# Side-chain swaps in a nanobody against a MIP18 family-like protein

The target was a bacterial MIP18 family-like domain-containing protein.

Target sequence: MFGFKKKQDSELLKEAIINALRGVYDPEIPVNIYDLGLIYDVSIDDNAHVLIQMTLTTPGCPVAQTFPGTVEQAVNQVEGVSDCTVELVWEPPWSQERMTEAARLELGIFY

Starting nanobody, numbered sequentially along its chain: EVQLVESGGGLVQAGGSLRLSCVASGIDFFRLANAWYRQPPGNERDWVATILPKGTRSADSVKGRFTVSRDNAKNTLYLQMNSLEPEDTATYYCWDLASQIWGQGTLVTVSS

In silico complex, binder last:
């Protein structure tokens, strides 16, 4: 019983975190970071510490110095989150194939 | 071979105007986003403006003064810079999101 309840609560918390990420926009491209394909992993431990692995569309840009904090703040406001750490990863590099269809339509990209 | 080559930089007095060009070869600019960035002397590279099929966006610091555009027939991205200020002094770089390629940069110096 106890293990099943924690697992279900973790899955519900993960959905809430993803919804919060859909509210965070790339400062240079007007698409939320989840639909843009910047989020590589969302992990939640037993104490509700959240680790987000994500990338940026433009490596070596100064937004890398401040944007992780913006993402952490958005996730920290989700009920049930103890804290959030964002880890920038550069492998695999971001590519346009990671965008959802919704992101492509939002940007007006046609093949 | 993919290349982005910026040109049009130079010395200009405050209040002046300058138009930068970025010519692409080996790719078409029309596939995704194209952008301008700048790196002031001794500082980090900053975003300036982005053009997408549906429109453009600009940093607050240049909004109303700088306009990004492109010419599909010439495979060229432009940055029109008006009302230049000394803090606009920087090396300006062209960026293609789809190919993840930078240009080599063109220097703009704005004197007071």

All structures and changes in binding were predicted by computation, and none was checked by measurement.

## K54R/R57M

As a result of K54R/R57M, predicted affinity fell, and the starting design remained the incumbent. In the binder's CDR2 loop, Lys54 had hydrogen-bonded to the backbone of target Leu105 and lain against Leu107 and Gly108, while binder Arg57 met target Pro30. The mutant could not be placed reliably, although arginine preserved the charge at 54.

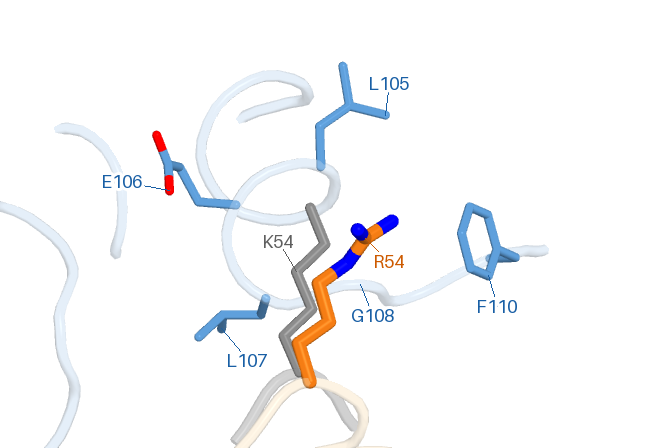
K54R, with the old side chain gray, the new one orange, and target residues including Leu105, Leu107 and Gly108 blue. Each close-up shows one of several predicted models, with close polar atoms joined by dashes; the text goes by what most predictions agree on, which may be fewer bonds.

## K54D/L97A

Carrying K54D/L97A, the binder was predicted to attach far less firmly. No dependable complex emerged. Aspartate lacks lysine's reach and hydrogen-bond donor, and alanine removed most of the CDR3 side chain that had rested on target Thr57 and Trp94.

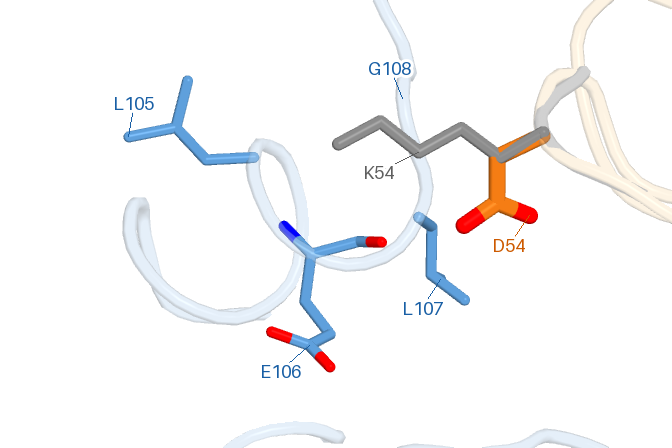
K54D overlaid on the incumbent's pose, beside target Leu105 through Gly108.

## K54S/L97P

Against the incumbent, K54S/L97P lost heavily on predicted binding, and its placement was uncertain. Serine was probably too short to reach target Leu105, while proline may have distorted CDR3 beside target Trp94.

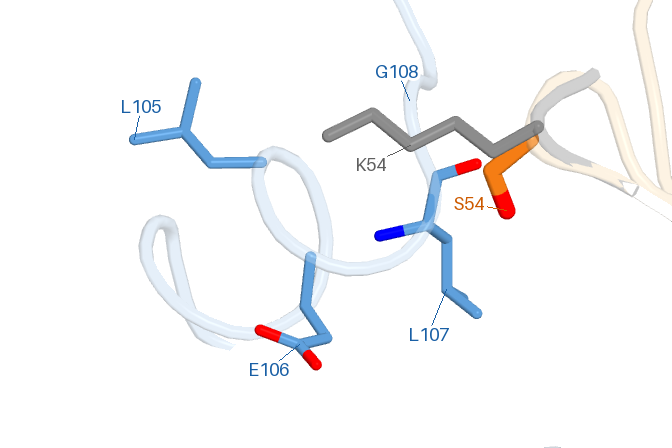
K54S overlaid on the incumbent's pose, near target Leu105 through Gly108.

## T50F/L52W/W95R

Next to the incumbent, T50F/L52W/W95R bound worse in the model. Binder Thr50 had grazed target Glu28, Leu52 had touched target Pro30 and Leu107, and Trp95 had covered target Thr58 and Pro59, hydrogen-bonding to the threonine. Trading that ring for a charge may have hurt, but no reliable structure supported the inference.

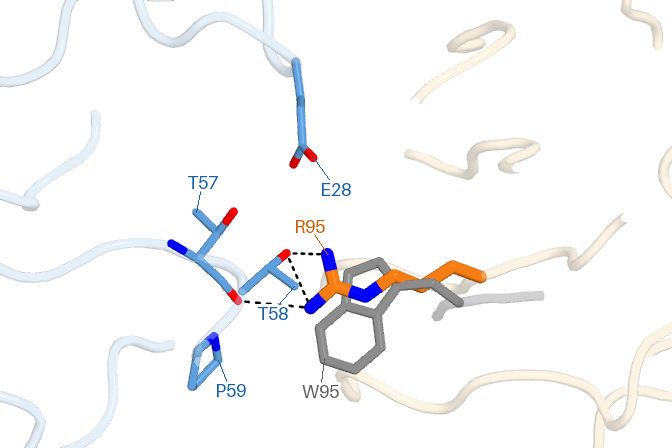
W95R with target Glu28, Thr57, Thr58 and Pro59.

## K54H/A98R

Relative to the incumbent, K54H/A98R was predicted to bind far worse, and its position was unresolved. Histidine may have missed lysine's bond to target Leu105, while arginine added bulk and charge where binder Ala98 had only brushed target Gln96.

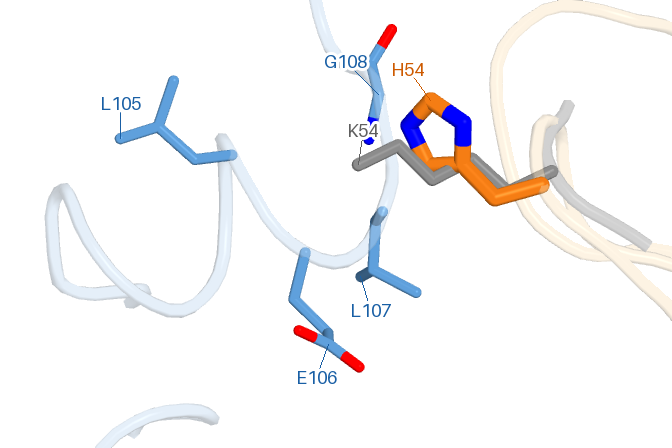
K54H beside target Leu105 through Gly108.

## L32W/L52W

Given L32W/L52W, the model expected improved binding, and this mutant became the incumbent. Each tryptophan kept its leucine's target partners: Gln96, Met99 and Ile109 for position 32 in CDR1, and Pro30 and Leu107 for position 52. Binder Lys54 gained a backbone-to-backbone hydrogen bond with target Leu107, and Pro53 reached target Ile109, although Arg57 left target Pro30. The larger rings may have covered this mostly nonpolar surface more fully.

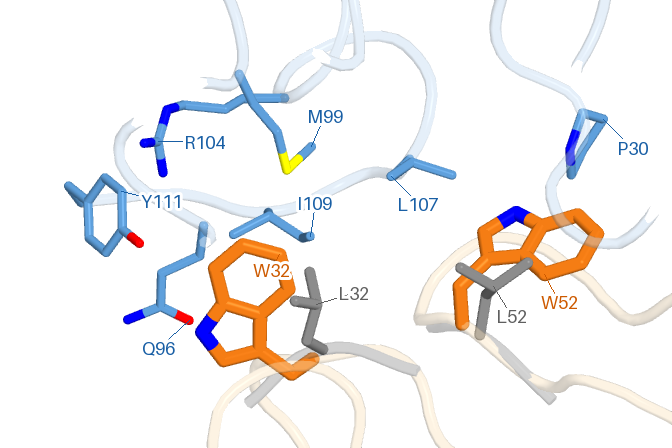
L32W/L52W among target Pro30, Gln96, Met99, Leu107 and Ile109.

## W32S/W52A/A98L

As a result of W32S/W52A/A98L, predicted affinity rose, and all three swaps were kept. Binder Ser32 merely grazed target Ile109, and Ala52 retained only target Leu107. Binder Leu98, however, packed against target Gln96 and Ile109 and hydrogen-bonded to Gln96 through its own backbone. Elsewhere, binder Glu44 met target Pro62, and Gln100 met target Trp94. CDR3 seemingly took over much of the patch that Trp32 vacated, though no swap was tested alone.

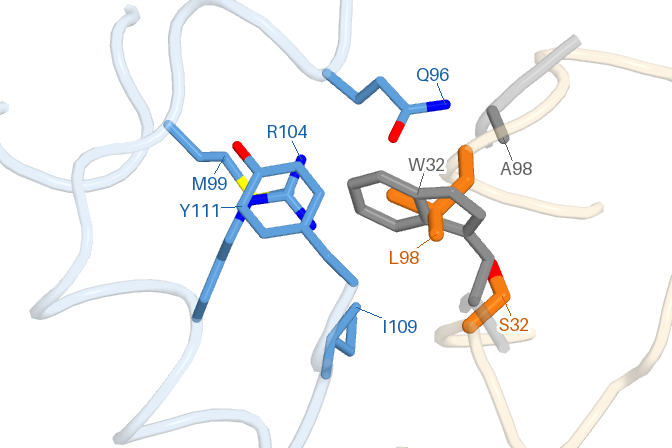
W32S/A98L near target Gln96, Met99 and Ile109.

## R31W/P53H/Q100F

Carrying R31W/P53H/Q100F, the binder was expected to attach much less firmly. Its Arg31 had skimmed target Ile109 and Tyr111, Pro53 had sat on target Gly108, and Gln100 on target Trp94. Three new aromatic rings may have crowded these sites, but the complex was too uncertain to tell.

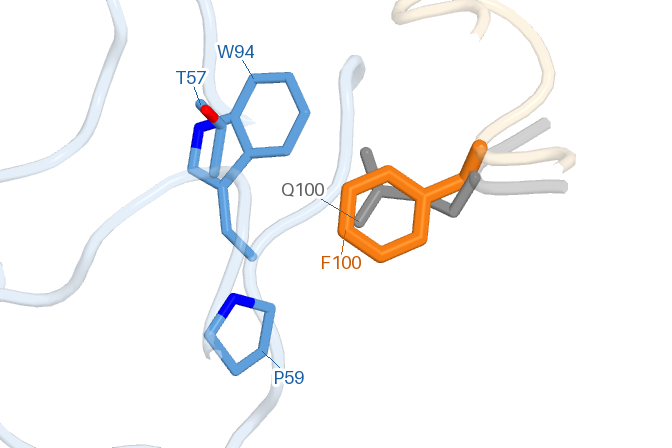
Q100F with target Thr57, Pro59 and Trp94.

## P53F/L97S

Against the incumbent, P53F/L97S lost on computed binding. The nanobody sat differently, with Phe53 on target Pro30 instead of Gly108. Binder Ser97 only brushed target Ile29, Thr57 and Trp94, where leucine had nestled, suggesting that a small polar group filled this site poorly.

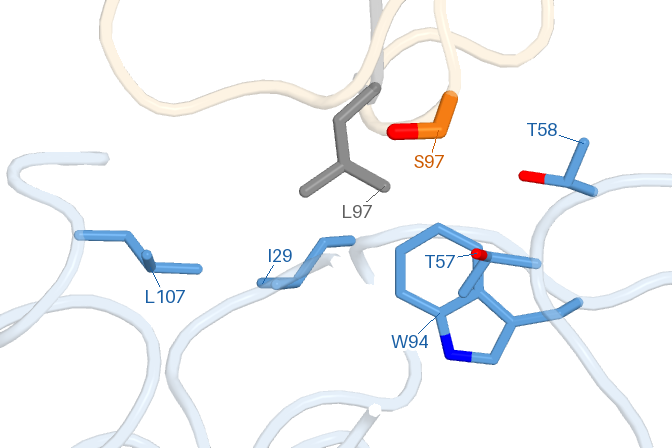
L97S among target Ile29, Thr57, Thr58 and Trp94.

## R31S/L97M/L98M

Next to the incumbent, R31S/L97M/L98M was modelled as binding worse. Binder Ser31 stayed marginal. Met97 kept target Ile29 and Trp94 and exchanged Thr57 for Met99 and Leu107, while binder Met98 kept its packing but lost the backbone bond to target Gln96. That loss, or methionine's greater flexibility, may have outweighed the new contacts.

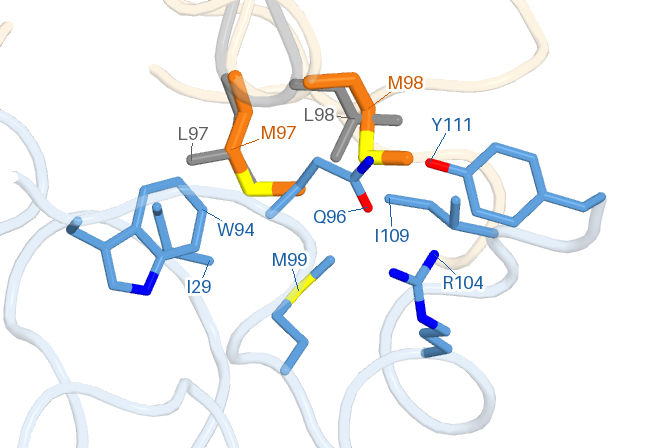
L97M/L98M with target Ile29, Trp94, Gln96, Met99 and Ile109.

## A52L/W95A

Relative to the incumbent, A52L/W95A had far worse predicted binding, with no trustworthy placement. Leucine at 52 had been accommodated beside target Leu107 in the starting design, so suspicion fell on removing the binder's Trp95 ring from target Thr57 and Thr58.

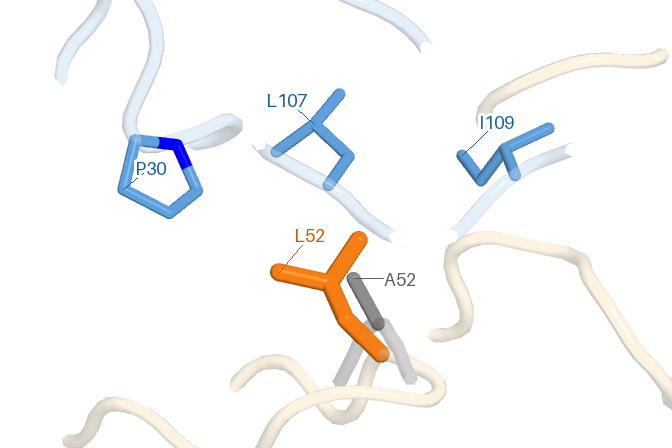
A52L near target Pro30, Leu107 and Ile109.

## A33P/L97E/L98D

Given A33P/L97E/L98D, the model expected greatly diminished binding and found no convincing complex. Carboxylates are costly to bury, so they probably suited target Ile29, Trp94 and Ile109 much less than the leucines had. Proline may also have strained CDR1.

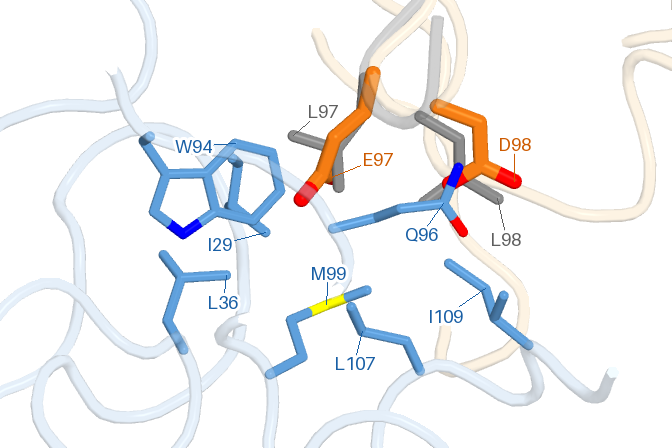
L97E/L98D overlaid on the incumbent's pose, among target Ile29, Trp94, Gln96 and Ile109.

## T50N/P53L/R57H

As a result of T50N/P53L/R57H, predicted affinity dropped sharply. In the incumbent, Thr50 hydrogen-bonded to the target backbone at Glu28, and Arg57 did so at Asp26 and Pro27. Reshaping both donors may have broken these bonds, and leucine may have fitted target Gly108 poorly, but the new arrangement was unclear.

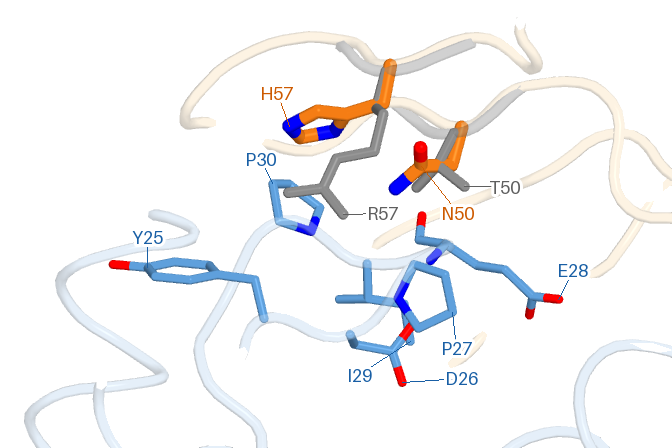
T50N/R57H overlaid on the incumbent's pose, along target Tyr25 through Pro30.

## L97T/L98K

Carrying L97T/L98K, the binder was predicted to hold far less firmly and could not be positioned with confidence. Threonine offered target Ile29 and Trp94 less nonpolar surface, and lysine presumably brought an unwelcome charge toward target Ile109.

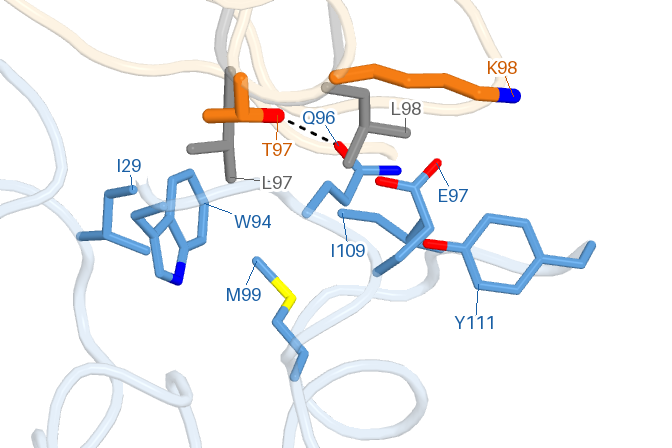
L97T/L98K with target Ile29, Trp94, Gln96 and Ile109.

## T50R/Q100R

Against the incumbent, T50R/Q100R lost badly on predicted binding, leaving no reliable geometry. Although target Glu28 is acidic, binder Thr50 had bonded to its backbone, where arginine was perhaps too long to fit. The second arginine may have disturbed packing against target Trp94.

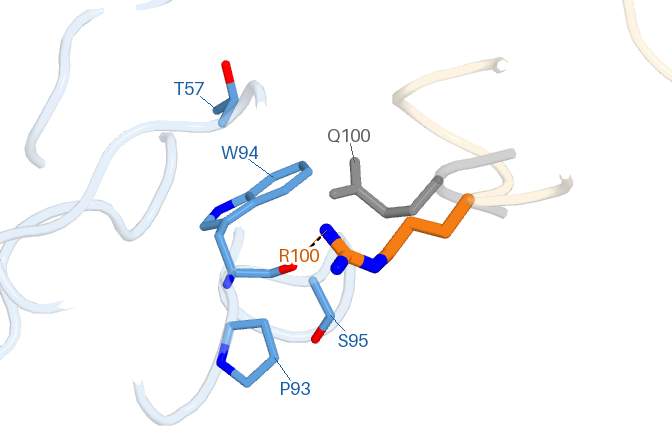
Q100R beside target Thr57, Pro93, Trp94 and Ser95.

## T50K/R57W

Next to the incumbent, T50K/R57W bound far worse in the model. Its contacts were indeterminate, but both swaps replaced donors to the target's Asp26–Glu28 backbone. Fit again seemed to matter more than positive charge at 50.

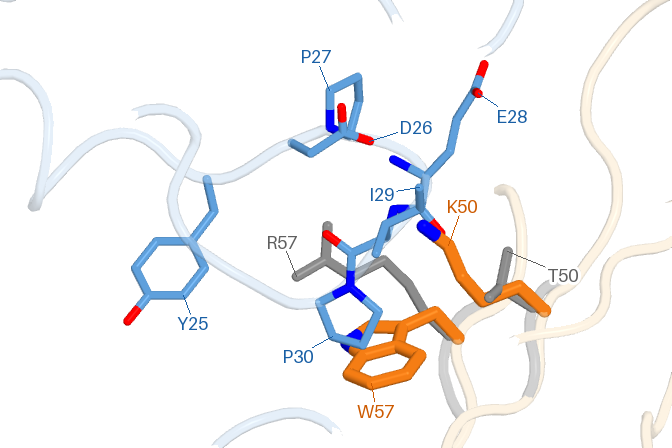
T50K/R57W overlaid on the incumbent's pose, beside target Tyr25 through Pro30.

## R31N/A33V

Relative to the incumbent, R31N/A33V was predicted to bind better, and it took over. Both positions had made only glancing contact. Now binder Asn31 lay against target Ile109 and Phe110 and hydrogen-bonded to the latter's backbone, while Val33 reached target Leu107. A short amide and a branched nonpolar group plausibly matched this stretch of exposed backbone and hydrophobic side chains.

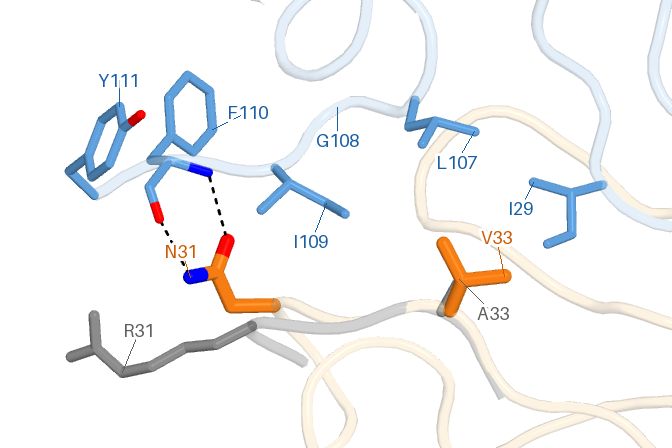
R31N/A33V with target Ile29 and Leu107 through Tyr111.

## D28T/N31T/K54E

Given D28T/N31T/K54E, the model expected much weaker binding, and the incumbent stood. Binder position 28 made no steady contact before or after. Thr31 lost target Phe110 and only grazed Ile109, although binder Val33 gained packing there. Glu54 kept its packing and backbone bond with target Leu107 but lost the bond to Leu105, presumably because a carboxylate cannot donate to a carbonyl.

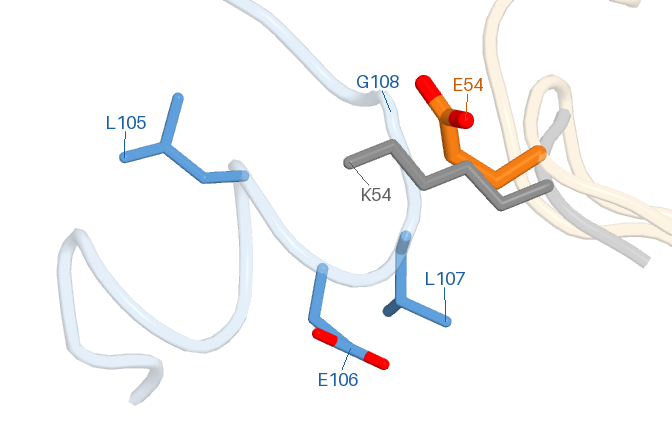
K54E beside target Leu105 through Gly108.

## The resulting design and the target's preferences

The best design was the R31N/A33V mutant, which carried R31N/L32S/A33V/L52A/A98L relative to the start. It was predicted to bind far better than the original, through a confidently modelled interface.

Final sequence: EVQLVESGGGLVQAGGSLRLSCVASGIDFFNSVNAWYRQPPGNERDWVATIAPKGTRSADSVKGRFTVSRDNAKNTLYLQMNSLEPEDTATYYCWDLLSQIWGQGTLVTVSS

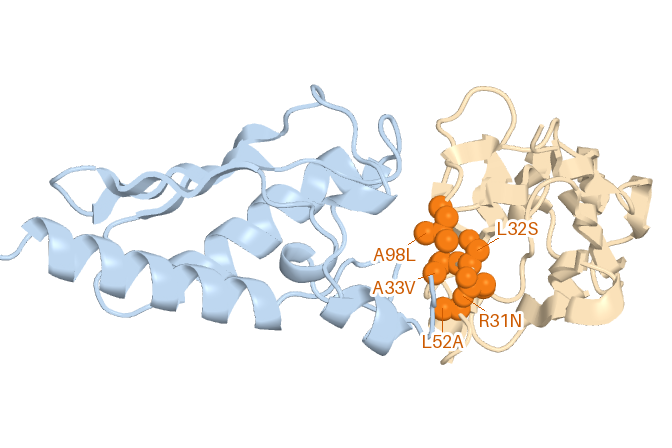
The final complex, with the target pale blue, the binder pale orange, and side chains differing from the start as orange spheres.

The predictions favored a hydrophobic CDR3, with Trp95 on target Thr57 and Thr58, Leu97 against target Ile29 and Trp94, and Leu98 against target Gln96 and Ile109. The framework aromatics Tyr37 and Trp47, never swapped, met target Glu28.

They also favored hydrogen bonds to the target's backbone, from binder Asn31 to Phe110, Thr50 to Glu28, Lys54 to Leu105, Arg57 to Asp26, and Gln100 to Thr57. The binder's compact Val33 and Pro53 suited target Leu107 and Gly108, while positions 32 and 52 accepted large or small side chains in different contexts.

Because swaps always came in groups, individual preferences remained inferences. With that caution, the predictions argued against replacing Lys54, Arg57 or Trp95, enlarging Thr50, Pro53 or Gln100, and putting polar or charged side chains at 97 and 98.